Engineer: The target is a Lar family restriction alleviation protein from Lachnospiraceae, possibly a single domain of it.

Target sequence: MEKWLDNLKKISNGRKAGKCPFCNGVNTDYKCTIVVPESRLGYMNIWCNDCKKAFHVSRMQVPEDMKTDGEIPKDIKY

Starting nanobody, numbered sequentially: QVQLVESGGGLVQAGGSLRLSCAASRRIFGYLNMAWFRQAPGKEREFVAKISYNGGSTTYGDSVKGRFTISRDNAEYLVYLQMDSLKPEDTAVYYCAASWLFGTTTDEEFFAYWGQGTQVTVSS

Modelled complex:
């Protein structure tokens, strides 16, 4: 959990996931999922494609310019 | 999991003051917007005050503006609600709540973490 905090701030400021806090690689990504379209209530997952570590952000308001397309890998671990 | 624990509630005379505190259990506190909500018997929970994760912005419900002040201490993982000029209408259970830094809304559905609440009773 706490290792991903800087990545959350990078996504908040620049819409990029940044370096993986575990393996220091750049092969990271994020995706938001909107559950309630009217309010944009949803969640976000962030992960590393190399080491498969991940983080989940629940009950967030999804900003209009955040990434909502693509698929979350099935093999990531939280 | 973030745990939020409120304290400082009690019985107070109208016109008096109380200071509520909310302690967070983890370092992620600095990445959370913090808020107070309250619920009086038979009423829906209502927004009281919010302070941004970095302390740069505060928002107050109309009924408490000018009487309540929210503040935070990120080094100690604490948020405070200073309540002055208390009225019987302020009687409620007060809840500390937290939302992620991605939004600015005061709608309770966006708050991921909640305390158990502390009772404030204002007698006339």
């Amino acid at each position: 959990m706490e290792k991903w905090l800087d990545n959350l701030k990078k996504i908040s400021n620049g819409r990029k996931a940044g370096k993986c806090p575990f393996c220091n690689g750049v092969n990271t990504d994020y995706k938001c999922t909107i559950v309630v379209p009217e309010s944009r209530l949803g969640y976000m997952n962030i992960w590393c494609n190399d080491c498969k570590k991940a983080f989940h952000v629940s009950r967030m308001q999804v900003p209009e310019d955040m990434k909502t397309d693509g698929e979350i890998p099935k093999d990531i671990k939280y | 999991q973030v745990q939020l624990v409120e304290s400082g509630g009690g019985l107070v005379q109208a016109g008096g003051s109380l200071r509520l505190s909310c302690a967070a259990s983890r370092r992620i506190f600095g990445y959370l917007n913090m808020a107070w909500f309250r619920q009086a018997p038979g009423k829906e929970r209502e927004f009281v005050a919010k302070i941004s994760y970095n302390g740069g912005s505060t928002t107050y419900g109309d009924s408490v503006k000018g009487r309540f002040t929210i503040s935070r201490d990120n080094a100690e993982y604490l948020v405070y609600l200073q309540m002055d000029s208390l009225k019987p209408e302020d009687t409620a259970v007060y809840y500390c709540a937290a939302s992620w830094l991605f939004g600015t809304t005061t709608d309770e559905e966006f708050f991921a973490y909640w305390g158990q609440g502390t009772q404030v009773t204002v007698s006339s």

Analyst: Every structure and outcome here reflects a computed prediction of the interface, and none is a laboratory measurement.

Engineer: What happens with I28Y/G30S/A112E in the binder?

Analyst: The variant is predicted to be deleterious, so the starting design remains the incumbent. In CDR1, Tyr28 keeps the target's Leu5 but trades Met1 for Glu2, and Ser30 only grazes Lys9. In CDR3, Glu112 adds a hydrogen bond to the target's Ser58. The binder's Arg26 loses its salt bridge with Glu2 and some CDR3 packing goes, but no single substitution can be blamed.

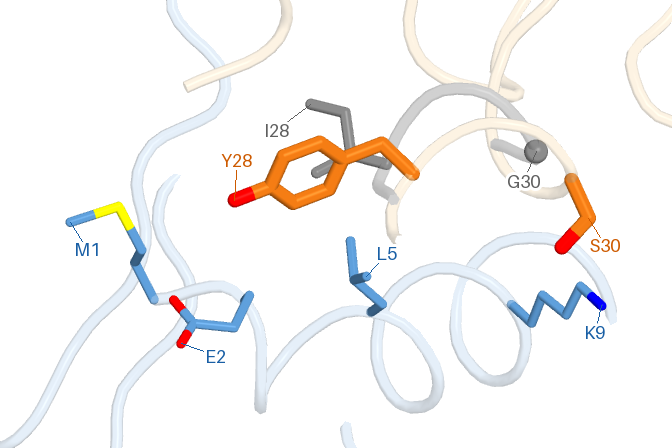
I28Y and G30S near target Met1, Glu2, Leu5 and Lys9, with old side chains gray, new ones orange and target residues blue. Dashes in these pictures mark polar contacts in a single prediction; the discussion ignores those that don't recur across predictions.

Engineer: And A112E alone?

Analyst: It is predicted to be neutral and is not kept. Like alanine, the glutamate rests against the target's Arg59, and it also hydrogen-bonds to Ser58. An exposed hydrogen bond may do little more than replace one with water.

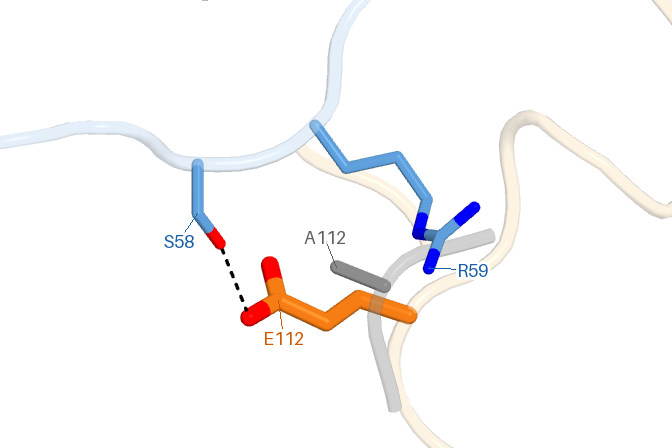
A112E beside target Ser58 and Arg59.

Engineer: What about I28K?

Analyst: Predicted affinity is far lower, and no reliable binding mode emerges. The binder's Ile28 lies against the target's Met1 and Leu5, so a positive charge may be unwelcome on that nonpolar patch.

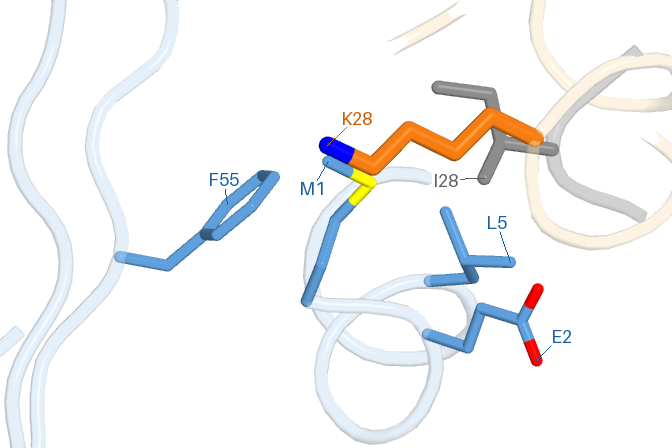
I28K laid onto the earlier pose, near target Met1, Glu2, Leu5 and Phe55.

Engineer: How does I28Y/G103T/A112E fare?

Analyst: It is predicted to be strongly beneficial and becomes the incumbent. Where the binder's Gly103 only brushed the target's Gln61, threonine sits against it and hydrogen-bonds to its backbone, and neighboring Thr104 gains a bond to Gln61 too. Tyr28 retains the Leu5 contact and Glu112 reaches Ser58, while the Arg26 salt bridge is lost. G103T is the likeliest contributor, since the other substitutions brought no gain earlier, but it is not tested alone.

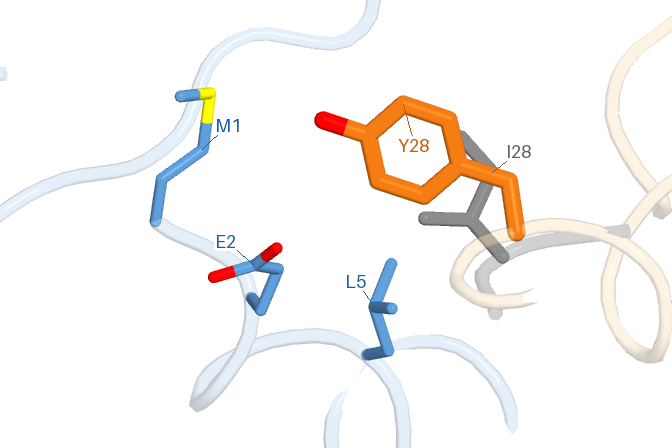
I28Y beside target Met1, Glu2 and Leu5.

Engineer: What does Y31F do in CDR1?

Analyst: It is predicted to be deleterious. Phenylalanine still touches Leu5 and Lys9 on the target's helix, but lacks the hydroxyl that bonded to Asp6. The binder's Tyr53, Trp100 and Leu101 also lose helix contacts. Perhaps a ring this large needs its polar anchor to sit well.

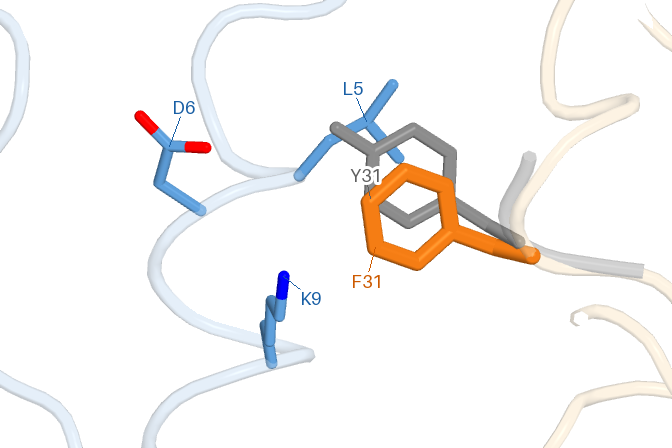
Y31F beside target Leu5, Asp6 and Lys9.

Engineer: And F110Q in CDR3?

Analyst: Predicted affinity falls steeply, and the complex cannot be placed with confidence. The binder's Phe110 nestles among the target's Ser39, Leu41, Met60 and Gln61. A flexible, polar amide probably cannot replace a broad nonpolar ring there.

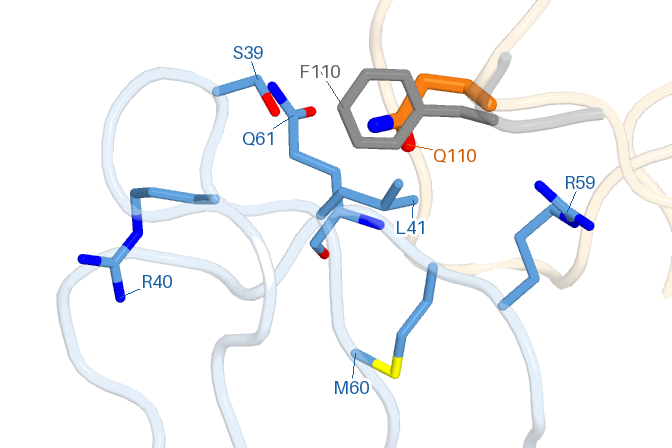
F110Q laid onto the earlier pose, near target Ser39, Leu41, Met60 and Gln61.

Engineer: What comes of Y28M/Y53I?

Analyst: The pair is predicted to be strongly deleterious. The binder's Met28 preserves the contact with the target's Leu5, but Ile53 in CDR2 loses the contact tyrosine made with Lys9. Farther away, the binder's Glu109 loses its bond to Ser39. An aromatic face may suit the lysine's long hydrocarbon stem better, though either substitution could be responsible.

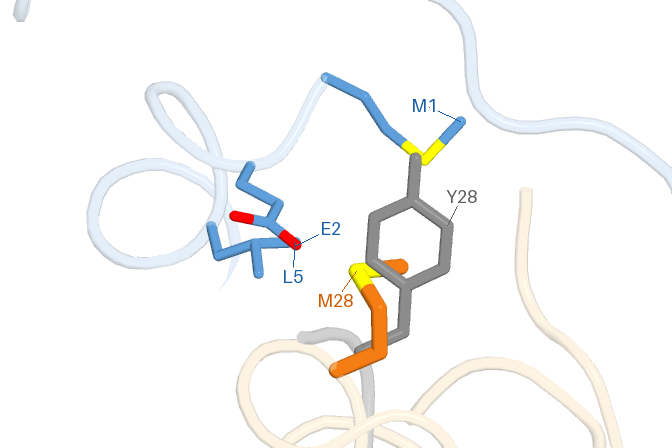
Y28M beside target Met1, Glu2 and Leu5.

Engineer: What about T103H/T104Q?

Analyst: Predicted affinity is much lower. Both binder threonines hydrogen-bond to the target's Gln61, whereas His103 turns to the backbone of Arg59 and Gln104 only skims Gln61 and Pro63. The binder's Trp100 and Phe102 also shed nonpolar contacts, despite new bonds from CDR1 and CDR2. Short hydroxyl side chains seem to fit this target loop better.

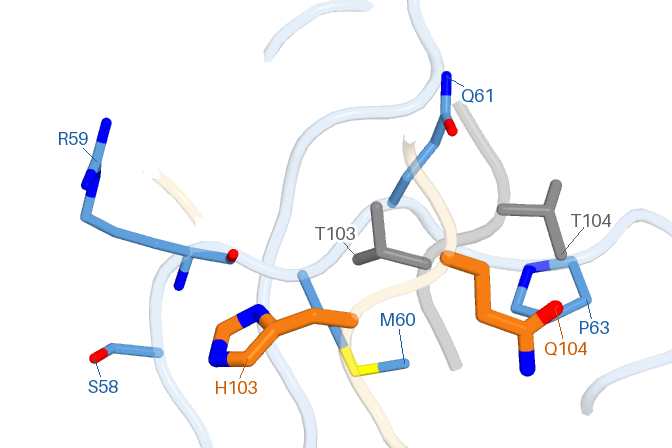
T103H and T104Q near target Arg59, Gln61 and Pro63.

Engineer: How does G30D/T103Y/F110M compare?

Analyst: It is predicted to be strongly deleterious. The binder's Asp30 gains a salt bridge with the target's Lys9, but Tyr103 leaves Gln61 for Val57 and Arg59, and Met110 touches Arg59 instead of the site around Leu41 and Met60. The new charge pair apparently cannot offset a rearranged CDR3.

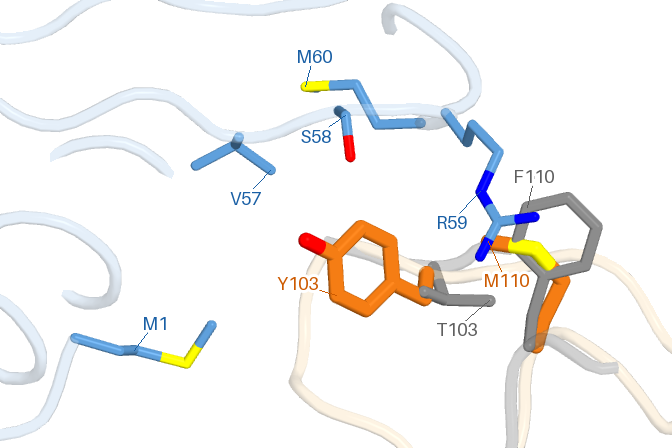
F110M and T103Y near target Val57, Arg59 and Met60, with the old binder laid onto the new pose.

Engineer: And Y28F/L101W?

Analyst: Predicted affinity drops sharply. Both new side chains touch more of the target: Phe28 adds Met1 and Glu2 to Leu5, and Trp101 adds a hydrogen bond with Ser12 to its Leu8 and Lys9 contacts. However, the binder's Phe102 loses Leu8, Ile11 and Ser12. The bulky tryptophan may be displacing its neighbor from the helix, although it is not tested separately.

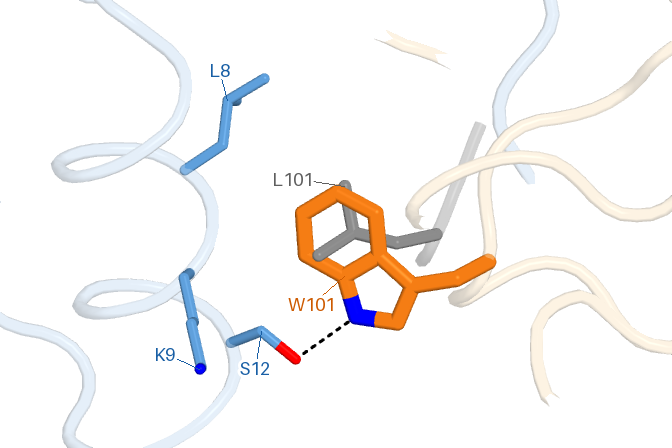
L101W beside target Leu8, Lys9 and Ser12.

Engineer: What happens with Y31M/T105S/F111Y?

Analyst: The variant is predicted to be neutral, so the incumbent stays. The binder's Met31 gives up the target's Asp6 and Lys9 and lies against Leu5 and Leu8. Ser105 keeps threonine's backbone bond to Gln61, and position 111 remains at the fringe of Arg59 with either ring. Small gains and losses could be cancelling.

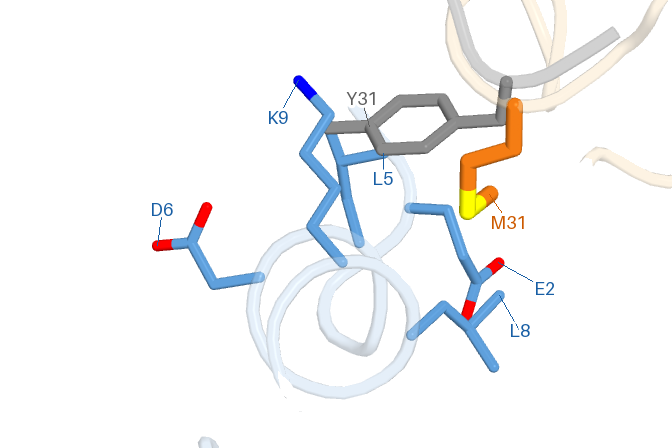
Y31M near target Leu5, Asp6, Leu8 and Lys9.

Engineer: What about W100E/L101V/F110T?

Analyst: This is predicted to be strongly deleterious, with no dependable pose. The binder's Trp100 spans the target's helical Leu5 and Leu8 and its strand residues Phe55 and Val57, while Leu101 meets Leu8 and Lys9. Putting a charge there, shortening the leucine and removing Phe110's ring plausibly strips away much of the hydrophobic core.

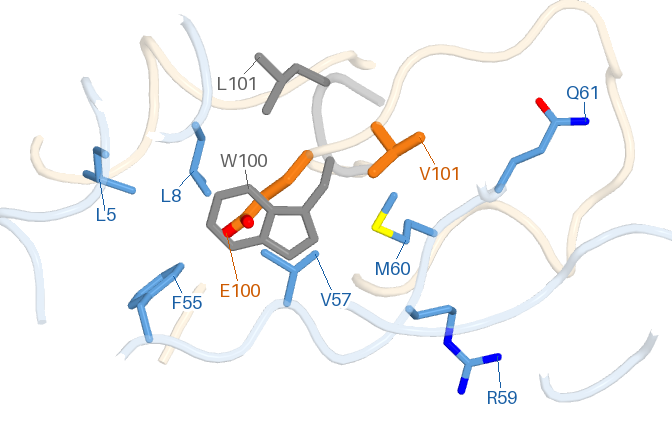
W100E and L101V laid onto the earlier pose, near target Leu5, Leu8, Phe55 and Val57.

Engineer: And T105S by itself?

Analyst: It is predicted to be beneficial, and this variant takes over as incumbent. Serine keeps the backbone hydrogen bond to the target's Gln61 but loses threonine's packing against it, and the binder's Trp100 loses Leu5. These contacts do not explain the gain.

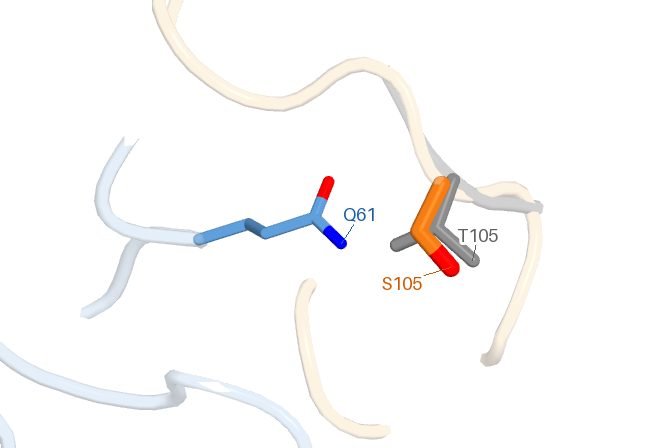
T105S beside target Gln61.

Engineer: How does Y28I/G30I/Y53W fare?

Analyst: Predicted affinity is about the same, so nothing is carried forward. The binder's Ile28 keeps the target's Leu5 but loses Phe55, Ile30 finds no lasting partner, and Trp53 meets Lys9 as tyrosine does. The salt bridge from the binder's Arg26 to Glu2 returns without a net benefit.

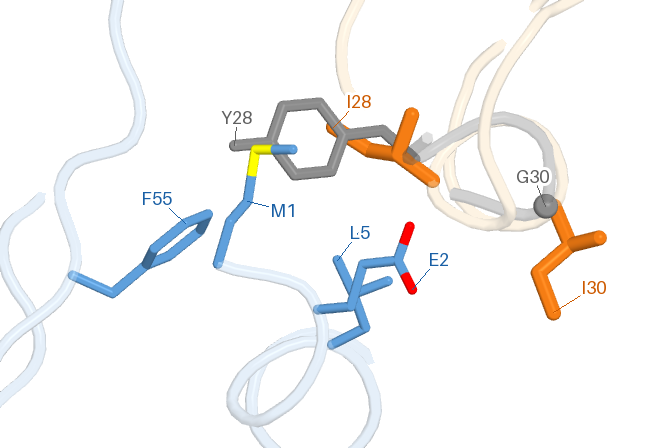
Y28I and G30I near target Met1, Glu2, Leu5 and Phe55.

Engineer: What does E109Q do?

Analyst: It is predicted to be neutral and is left behind. Glutamine preserves both the hydrogen bond to the target's Ser39 and the backbone bond to Arg59. This CDR3 position seems to use hydrogen bonding without needing a negative charge.

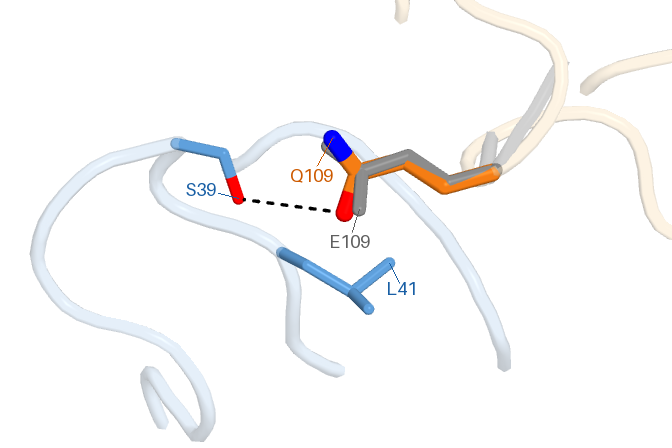
E109Q beside target Ser39 and Leu41.

Engineer: What about Y31V/Y53W?

Analyst: Predicted affinity is higher, making this the new incumbent. The binder's Val31 keeps the target's Leu5 and Lys9 without the bond to Asp6, so that bond is dispensable here. Trp53 still lies against Lys9, while Trp100 loses Leu8. A compact valine and a broader ring may fit together better around the lysine, but the contacts show no clear gain and neither substitution is isolated.

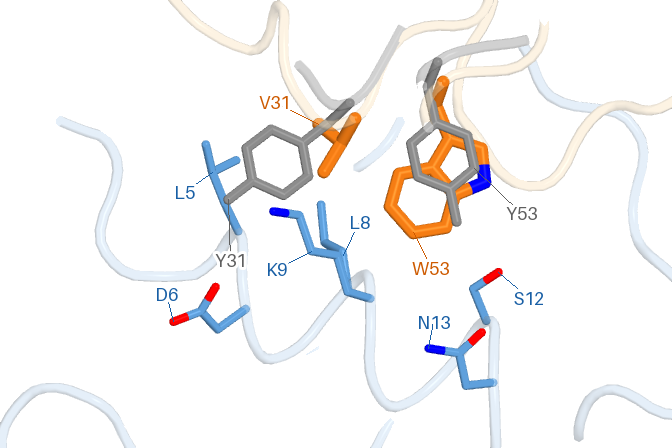
Y31V and Y53W near target Leu5, Asp6 and Lys9.

Engineer: And G30F/T103F/F110P?

Analyst: The variant is predicted to be strongly deleterious, and the pose changes. The binder's Phe30 reaches the target's Lys9 and Ser12, but Pro110 makes no stable contact. Phe103 loses threonine's bond to Gln61 and settles against Leu41, Arg59, Met60 and Gln61, largely where Phe110 was. A ring supplied from another position apparently does not rescue that site.

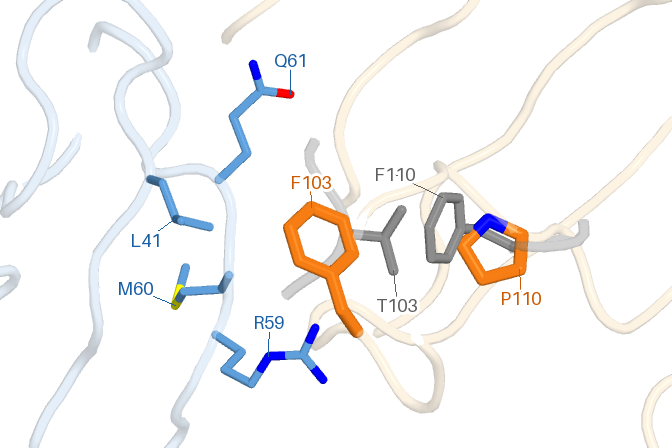
T103F and F110P near target Leu41, Arg59, Met60 and Gln61, with the old binder laid onto the new pose.

Engineer: What comes of Y28A/E112L?

Analyst: Predicted affinity is essentially unchanged, and the incumbent stands. The binder's Ala28 touches the target's Met1 instead of Glu2 and Phe55, and Leu112 loses the bond to Ser58 and only brushes Arg59. The binder's Trp100 gains Leu8 and Met60, which may compensate. Neither replaced side chain looks essential.

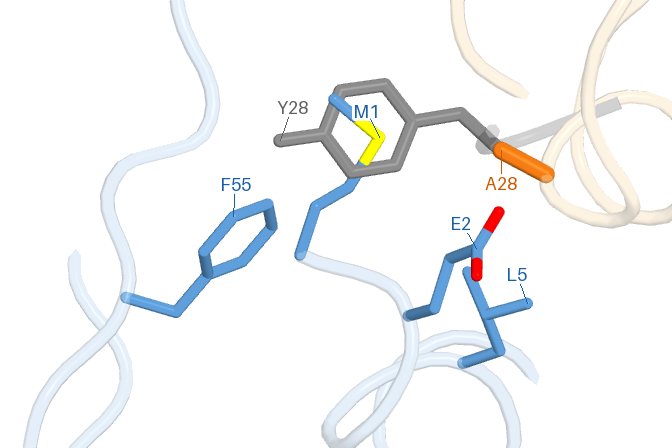
Y28A near target Met1, Glu2, Leu5 and Phe55.

Engineer: How does V31F/T103W/F110A compare?

Analyst: Predicted affinity is far lower, and no trustworthy pose is found. The variant enlarges the binder residue facing the target's Leu5 and Lys9, removes the threonine that bonds to Gln61, and takes away the ring beside Leu41 and Met60. Each change resembles an earlier unfavorable one, so the blame cannot be divided.

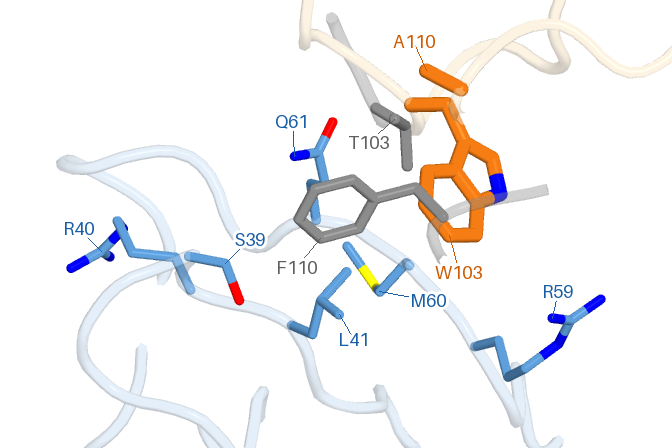
T103W and F110A near target Ser39, Leu41, Met60 and Gln61.

Engineer: Which design is best overall?

Analyst: The incumbent carrying I28Y/Y31V/Y53W/G103T/T105S/A112E. Its predicted affinity is far higher than the starting design's, and its interface is modelled with confidence.

Final sequence: QVQLVESGGGLVQAGGSLRLSCAASRRYFGVLNMAWFRQAPGKEREFVAKISWNGGSTTYGDSVKGRFTISRDNAEYLVYLQMDSLKPEDTAVYYCAASWLFTTSTDEEFFEYWGQGTQVTVSS

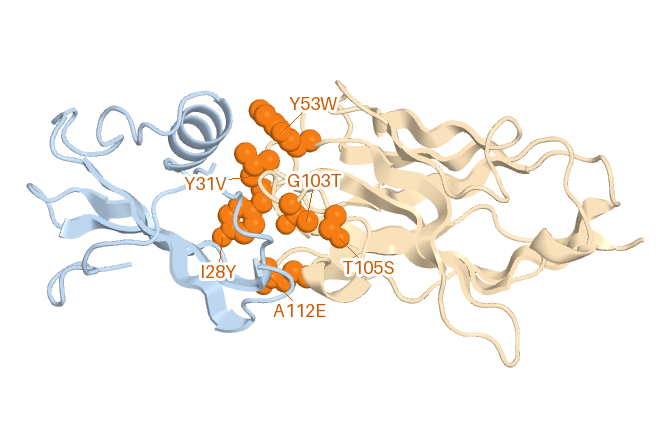
The final complex, with the target pale blue, the binder pale orange and side chains that differ from the start as orange spheres.

Engineer: What does this target want from a binder?

Analyst: The predictions favor a hydrophobic CDR3 core. The binder's Trp100 covers the target's Phe55 and Val57, Leu101 lies along the helix, and Phe102, never substituted, reaches Leu8, Ile11, Ser12, Met44, Met60, Pro63 and Met66. Position 110 appears to need its phenylalanine beside Leu41 and Met60, since every variant replacing it fares far worse.

Around that core, they favor small hydroxyl residues at binder positions 103 to 105, bonding to the target's Gln61 through side chains and backbone, and glutamate or glutamine at 109 for Ser39. Against the target's Leu5 and Lys9, valine at 31 paired with tryptophan at 53 does best. Binder positions 28 and 112 are more forgiving.

The predictions argue against lysine at 28 and phenylalanine at 31 and, from combined substitutions, against bulky rings at 101 or 103 and a charge at 100. Extra hydrogen bonds or salt bridges at the rim are not expected to make up for a disturbed core.